# Reading a nanobody interface with an RloB domain

The target is an RloB domain-containing protein from Actinomycetes, possibly one domain of a larger chain.

Target sequence: MPTSRRLPKPLKRSVAQRPELRTIVVFTEGRNSEPDYVNGVKRLPEVRGNVSLRVEIHPEHGVPLTLVQMAIERNRDPEVDECWCIFDVEWPQHHPKLTEAVSLAQEYGIRLAVSNPCFELWLILHHQDHHKFGHTAAVESLSRRLDGRPGKSVDAAKYLPLRKDAVRRAQLLAKRHEREGTPFPNDNPSSGMYLFLQSLEGES

Starting nanobody, numbered sequentially along the chain: DVQLQASGGGSVQAGGSLRLSCVASQNILNFYSMGWYRQVPGSQRERVALIKALFTHYAGSVEGRFTISRDNAKNSIYLQMNNLKPEDSAVYYCRARTVGSYWGQGTQVTVSS

Co-folded model of the target and the binder:
């Protein structure tokens, strides 16, 4: 049997591709849910082997344009491979300057994980489908009810085993909005967090 | 997979110029960054120049002499090397960064005194 294969021909990946991990910096406006979740993602074996992830939390400057501007400045560092911003659209009042933030991010190569109306929509998708247009407050309330949490802290360990379901559900929402012609920022409900996870975990 | 083909190396007298080219097999607008690295035998590869989004970055030893540029229509990056010095002699590699990291074959640059 295969007992003598001491040094098989190296896989292309193991020999050619990995002298160093990708360095990714993530900017978020949230104090609890987003960083709790992202720090849990950072600890996943599938992520630790691929990336060095650094989380920057800026709740006092938590408008999307300000986060993007901070990410642009960080992206100047040649040791940083990717910068991501995580922010919400909100409803019934959108965050200010959303369109400006998105345009600037595109221009400067900043990656975005936007949740509409809010990050809790992403959390809900771990547990169930959610297709209904929603107000921020209602989505936040449903999310807390589904996982039973008393405060704002999120137990990432309870969510992360379900993340593939969340990715699938978020992708289905994105496809529905595309089909129905509901572009950003009118694409409630949706979450781009699946793009972030795919970048951290995936090999193309 | 991304494949990268580097070319344009050669021998030149000190003070001369060379232009390196790197052609990618995919649309380079989808890459996070591209760059040029160099290596002499027995040393680690060092980053010479990087282009990402609207930013460029250069190693201090080449700043002002080397220029990285990009032609999106040709899926290529270039390294214009002016006022070459013997210490610039190395094998030069191009690199593309996506989810993974992809390297071209090296191209030798030799600068004579």

The site spans helical target residues I72, N75, R76, E107 and Y108, an acidic loop from D77 to D81, and a charged patch around E20, R22 and E82. Nothing here has been made or measured; all structures and binding effects are predictions. Each round makes substitutions in the working design, the best nanobody so far.

## Round 1: F55N

Is F55N predicted to enhance affinity, reduce it, or be neutral?

Result: Affinity-reducing, by prediction. In CDR2, F55 packs against target I72, N75, R76 and Y108. With asparagine, no reliable pose emerges, perhaps because it is too short to span these helical residues. F55 stays.

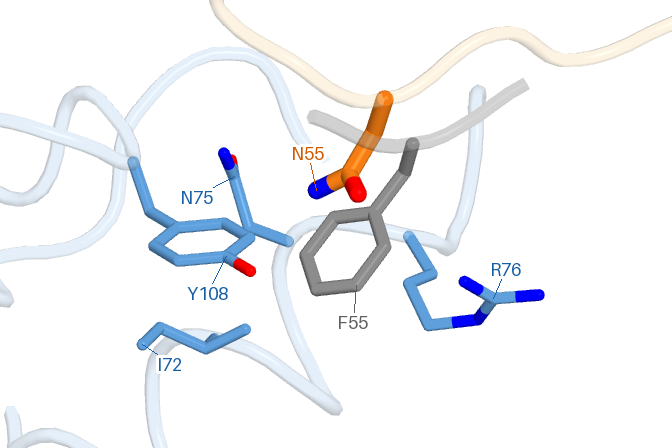
F55N near target I72, N75, R76 and Y108, with the old side chain gray, the new one orange and target residues blue. Throughout, dashed lines are the polar contacts of just the one model drawn; only those that persist from model to model count as bonds in the text.

## Round 2: K52Y + S101M

Is any binding benefit expected from K52Y + S101M?

Result: None; the pair is a large predicted liability and is dropped. CDR2's K52 hydrogen-bonds to the target backbone at N75, D77 and V80, while CDR3's S101 has no stable contact. The variant docks unreliably. Losing lysine is the likelier cause, though both changed together.

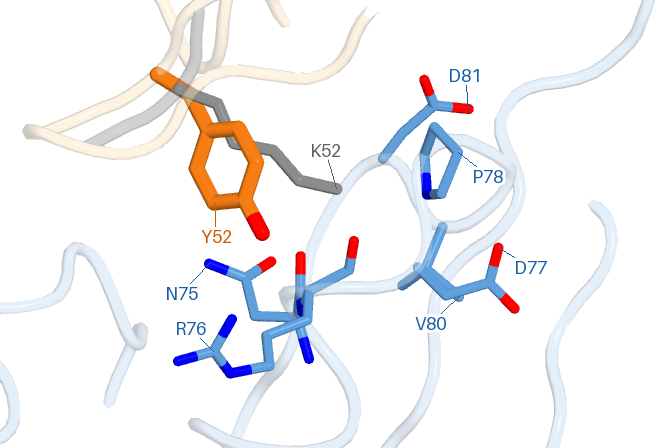
K52Y, overlaid on the earlier pose, near target N75, D77 and V80.

## Round 3: K52S

Does K52S strengthen modelled binding?

Result: No, modelled binding gets much weaker, and K52 stays. This substitution alone leaves the pose uncertain. Lysine's long, positive side chain can donate hydrogen bonds to several backbone carbonyls at once, which neither serine nor tyrosine is likely to reproduce.

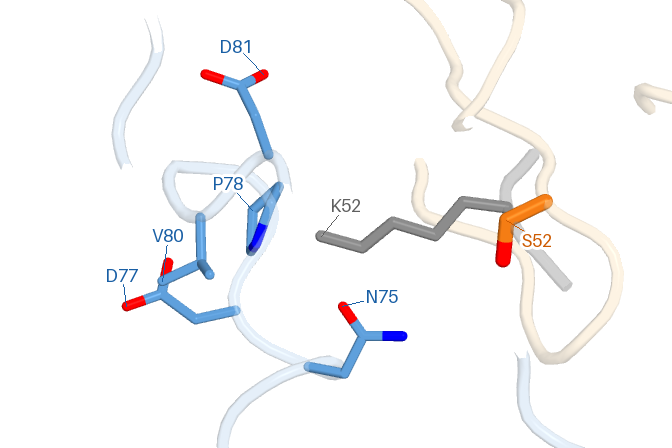
K52S, overlaid on the earlier pose, near target N75, D77 and V80.

## Round 4: L50F + R97T

Suppose we might order L50F + R97T: should it bind better or worse than the working design?

Result: Much worse in the prediction, so we keep neither. CDR2's L50 rests on target P78; CDR3's R97 lies against target R22 and forms a salt bridge with D81. No dependable pose remains. Crowding at P78 or losing the charge pair could be responsible.

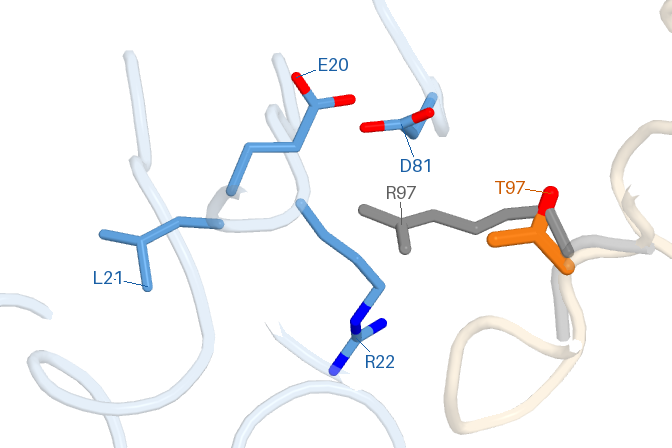
R97T, overlaid on the earlier pose, near target R22 and D81.

## Round 5: A53D + F55S

How would you classify the predicted effect of A53D + F55S on affinity?

Result: Strongly affinity-reducing in the model, and discarded. Both original CDR2 residues touch target Y108, and the variant has no convincing pose. Aspartate brings negative charge near target E107 while serine removes bulk; either may hurt.

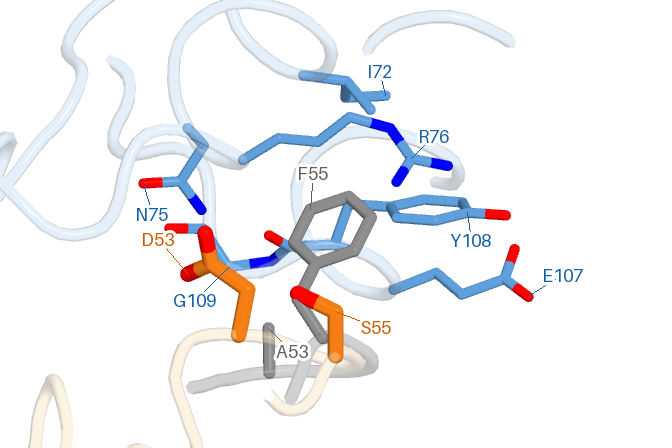
A53D + F55S, overlaid on the earlier pose, near target N75, E107 and Y108.

## Round 6: F55Q

Can we expect a binding benefit from F55Q?

Result: Yes, a large predicted benefit, and Q55 enters the working design. Glutamine gives up phenylalanine's packing on target I72 and R76 but still touches N75 and Y108, adding hydrogen bonds to N75 and the I72 backbone. One carbon longer than asparagine, it plausibly puts its amide within reach. As the pose shifts, binder Y32 gains a hydrogen bond to target E82, and binder R97 gains one to the target's L21 backbone.

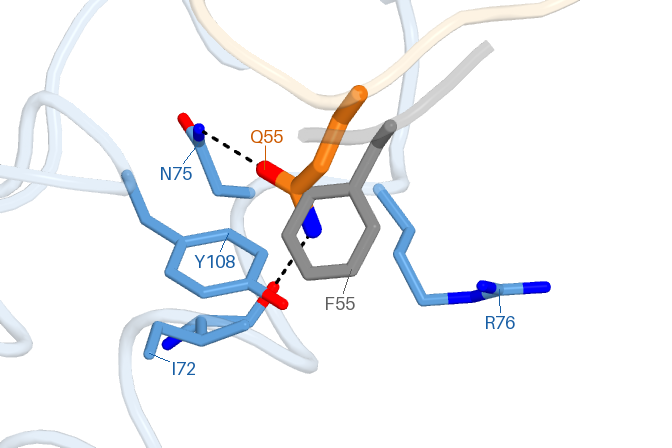
F55Q near target I72, N75, R76 and Y108.

## Round 7: R95Y

Does R95Y strengthen predicted binding?

Result: No, predicted binding weakens, so R95 stays. This CDR3 arginine forms a salt bridge with target E20. Uncharged tyrosine finds no lasting contact and the pose moves, suggesting that the charge pair matters.

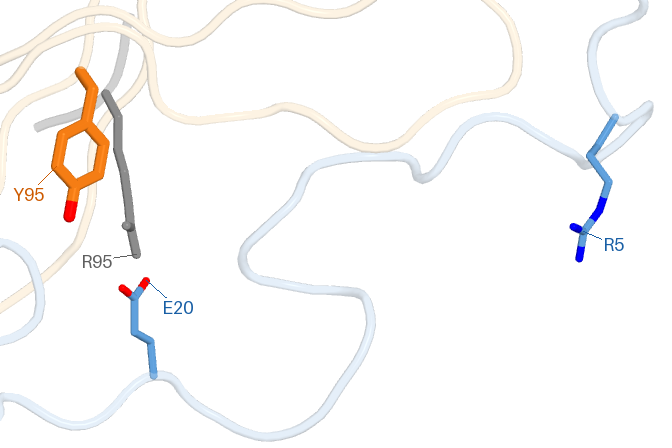
R95Y near target R5 and E20.

## Round 8: L54Q + Q55S

Before ordering L54Q + Q55S, would you expect tighter or looser binding?

Result: Much looser, as computed; both are dropped. CDR2's L54 packs on target E107 and Y108, beside the hydrogen-bonding Q55. The variant has no trustworthy pose. Serine probably lacks the reach, but making position 54 polar may also contribute.

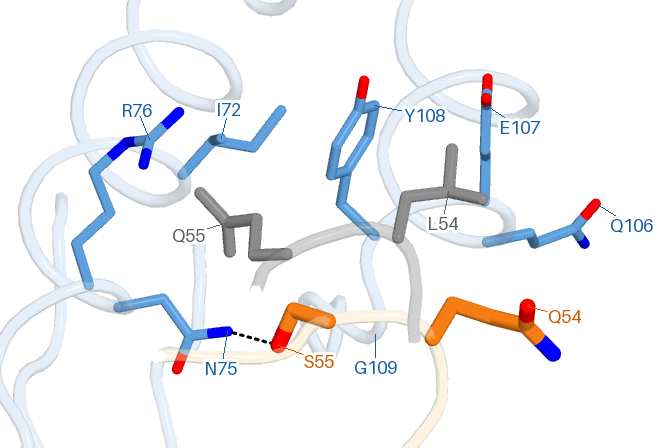
L54Q + Q55S near target I72, N75, E107 and Y108.

## Round 9: L54R + Q55F + T98D

Is L54R + Q55F + T98D expected to raise affinity, lower it, or leave it alone?

Result: Predicted affinity falls, and the working design stands. R54 keeps leucine's packing and adds a salt bridge to target E107, while CDR3 position 98 only grazes target R22, before and after. But F55 trades hydrogen bonds back for packing, the other bonds gained in round 6 vanish, and binder R97 shifts near the like-charged R22. These costs apparently outweigh the new salt bridge.

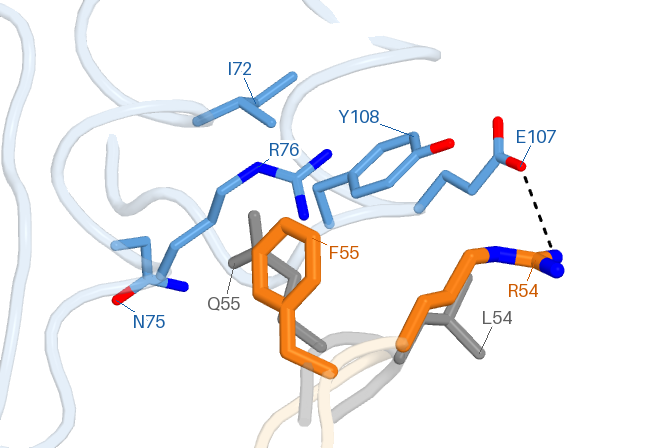
L54R + Q55F near target I72, N75, E107 and Y108.

## Round 10: N30D + L54V

Any predicted benefit from N30D + L54V?

Result: Yes, modelled binding improves, and both carry forward. Position 30 in CDR1 has no stable target contact with either residue. The smaller V54 keeps target Y108 but loses E107, and the pose shifts. These contacts do not explain the gain.

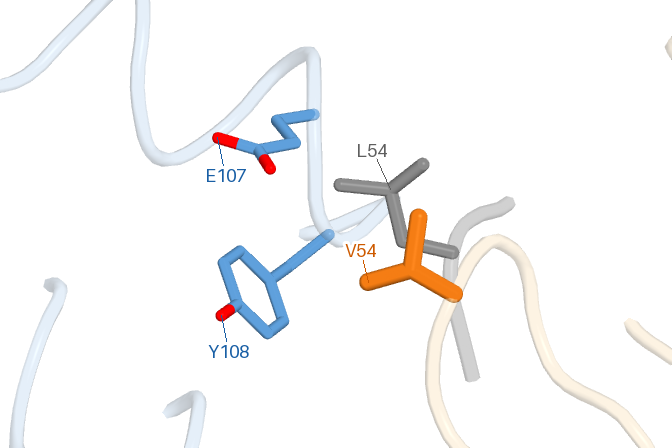
L54V near target E107 and Y108.

## Round 11: T98I + S101P

Does T98I + S101P tighten binding in the model?

Result: No, predicted binding is far weaker; neither is kept. Position 98 still only brushes target R22, while P101 packs on target E20, which serine scarcely reached. The contacts leave the loss unexplained, though the pose moves and proline may constrain CDR3 awkwardly.

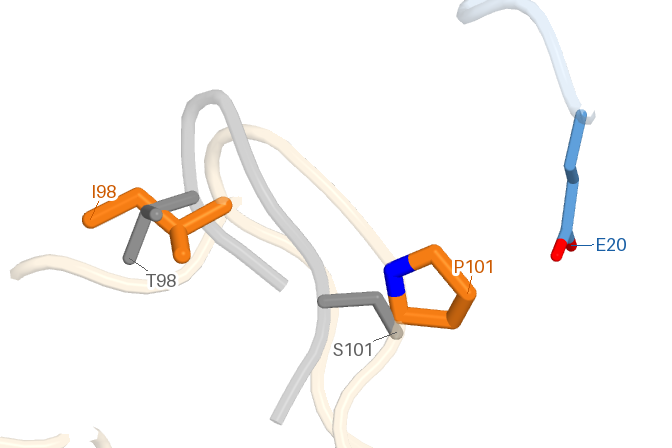
T98I + S101P, with target E20 drawn.

## Round 12: T98I + V99L

If we ordered T98I + V99L, should we expect better or worse binding?

Result: Far worse predicted binding, so we pass. I98 again gains nothing. CDR3's V99 packs on target P19, whereas leucine, in a shifted pose, merely skims target R22, S199, E203 and S204. Isoleucine is common to this loss and the previous one, making it suspect, but it is never tried alone.

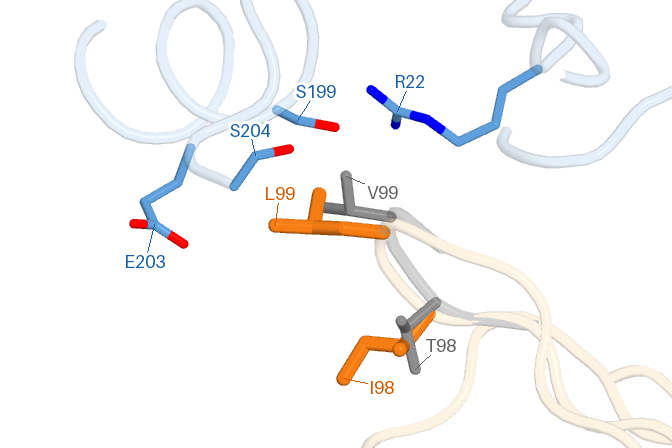
T98I + V99L near target R22, S199, E203 and S204, with the old binder overlaid on the new pose.

## Round 13: V99F + G100D + S101A

Where does V99F + G100D + S101A fall: enhancing, reducing or neutral?

Result: About neutral for predicted affinity, and not adopted. F99 leaves target P19 to pack on R22, V51, E201 and G202; D100 and A101 make no stable contact. Binder Y32 gains a hydrogen bond to target S199, but binder R97 shifts against the positive R22. Repulsion may offset the extra packing.

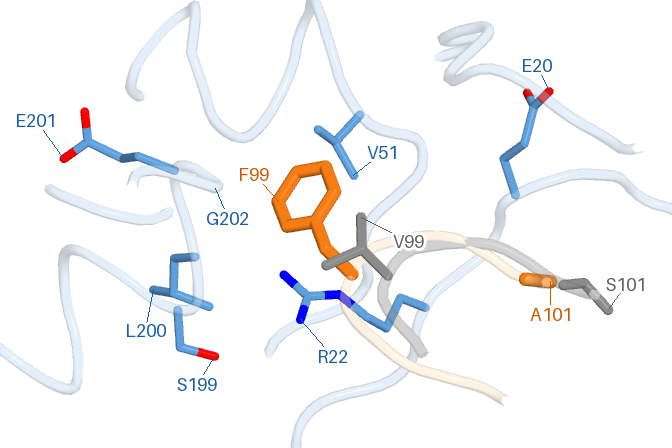
V99F + S101A near target E20, R22, V51, E201 and G202.

## Round 14: V54L + T98S + V99P

Does the model see a benefit in V54L + T98S + V99P?

Result: Yes, predicted binding improves, and all three join the working design. L54 regains target E107. Where threonine hardly touched, S98 hydrogen-bonds to target R22 and E82, and P99 packs on E203 instead of P19. The shifted pose also brings binder Y32 against target N75 and G109. A small hydroxyl plausibly suits this charged patch, but no single substitution can claim the gain.

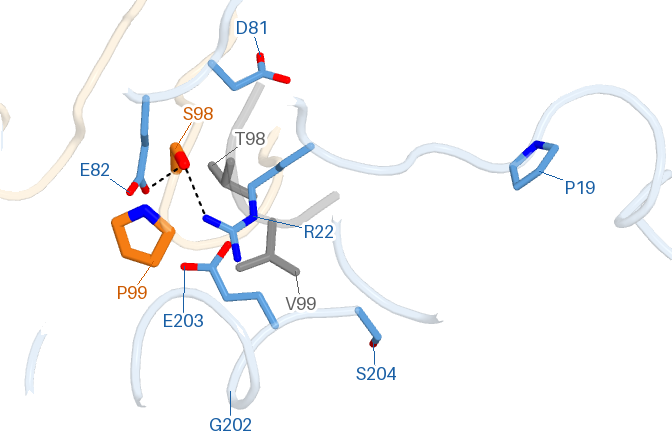
T98S + V99P near target P19, R22, E82 and E203.

## Round 15: R95I + G100Q

Does R95I + G100Q strengthen computed binding?

Result: No, computed binding drops sharply, and both are rejected. R95 pairs with target E20, and G100's backbone now hydrogen-bonds to target E203. The variant's pose is unreliable. Isoleucine cannot form the salt bridge, and glutamine may disfavor the backbone shape glycine allows.

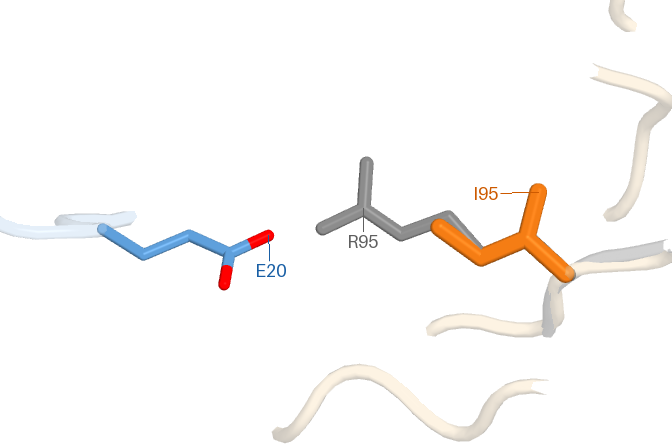
R95I, overlaid on the earlier pose, near target E20.

## Round 16: D30F + R95E + R97V

Weighing an order of D30F + R95E + R97V, do you expect better or worse binding?

Result: Much worse, by prediction; none is kept. D30 only grazes target R111, but R95 pairs with target E20, and R97 with E20 and D81. No credible pose survives, probably because this acidic patch loses its positive partners and faces a glutamate instead.

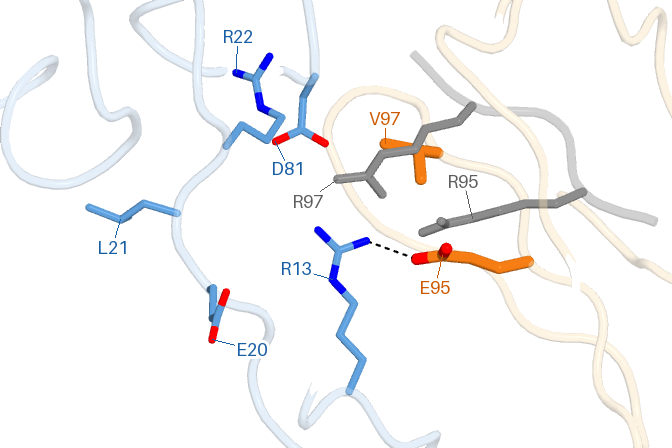
R95E + R97V near target E20, L21, R22 and D81.

## What the predictions favor

The best design comes from round 14 and carries N30D + F55Q + T98S + V99P. Its interface is confidently modelled, and it is predicted to bind far better than the start.

Final sequence: DVQLQASGGGSVQAGGSLRLSCVASQNILDFYSMGWYRQVPGSQRERVALIKALQTHYAGSVEGRFTISRDNAKNSIYLQMNNLKPEDSAVYYCRARSPGSYWGQGTQVTVSS

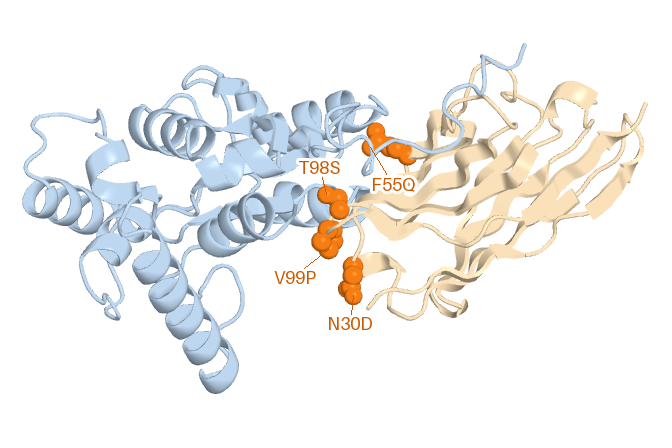
The final complex, with the target pale blue, the binder pale orange and side chains that differ from the start as orange spheres.

The predictions favor positive binder residues facing the target's acidic regions: K52 at the loop backbone, R95 at E20, and R97 at E20 and D81. Framework R47 pairs with target E79, though it is never varied.

Against the target's helices, they favor glutamine at 55, long enough to hydrogen-bond, beside a small A53 and an aliphatic residue at 54 on target Y108. Binder L50 and H57 cover target P78, while Y32 contacts target N75, E82 and R111. In CDR3, the compact S98, P99 and G100 suit target R22, E82 and E203, with support only as a group.

Avoid replacing K52, removing the charge at 95 or 97, or putting a short polar side chain at 55, and be wary of isoleucine at 98. Added contacts alone do not guarantee better predicted binding.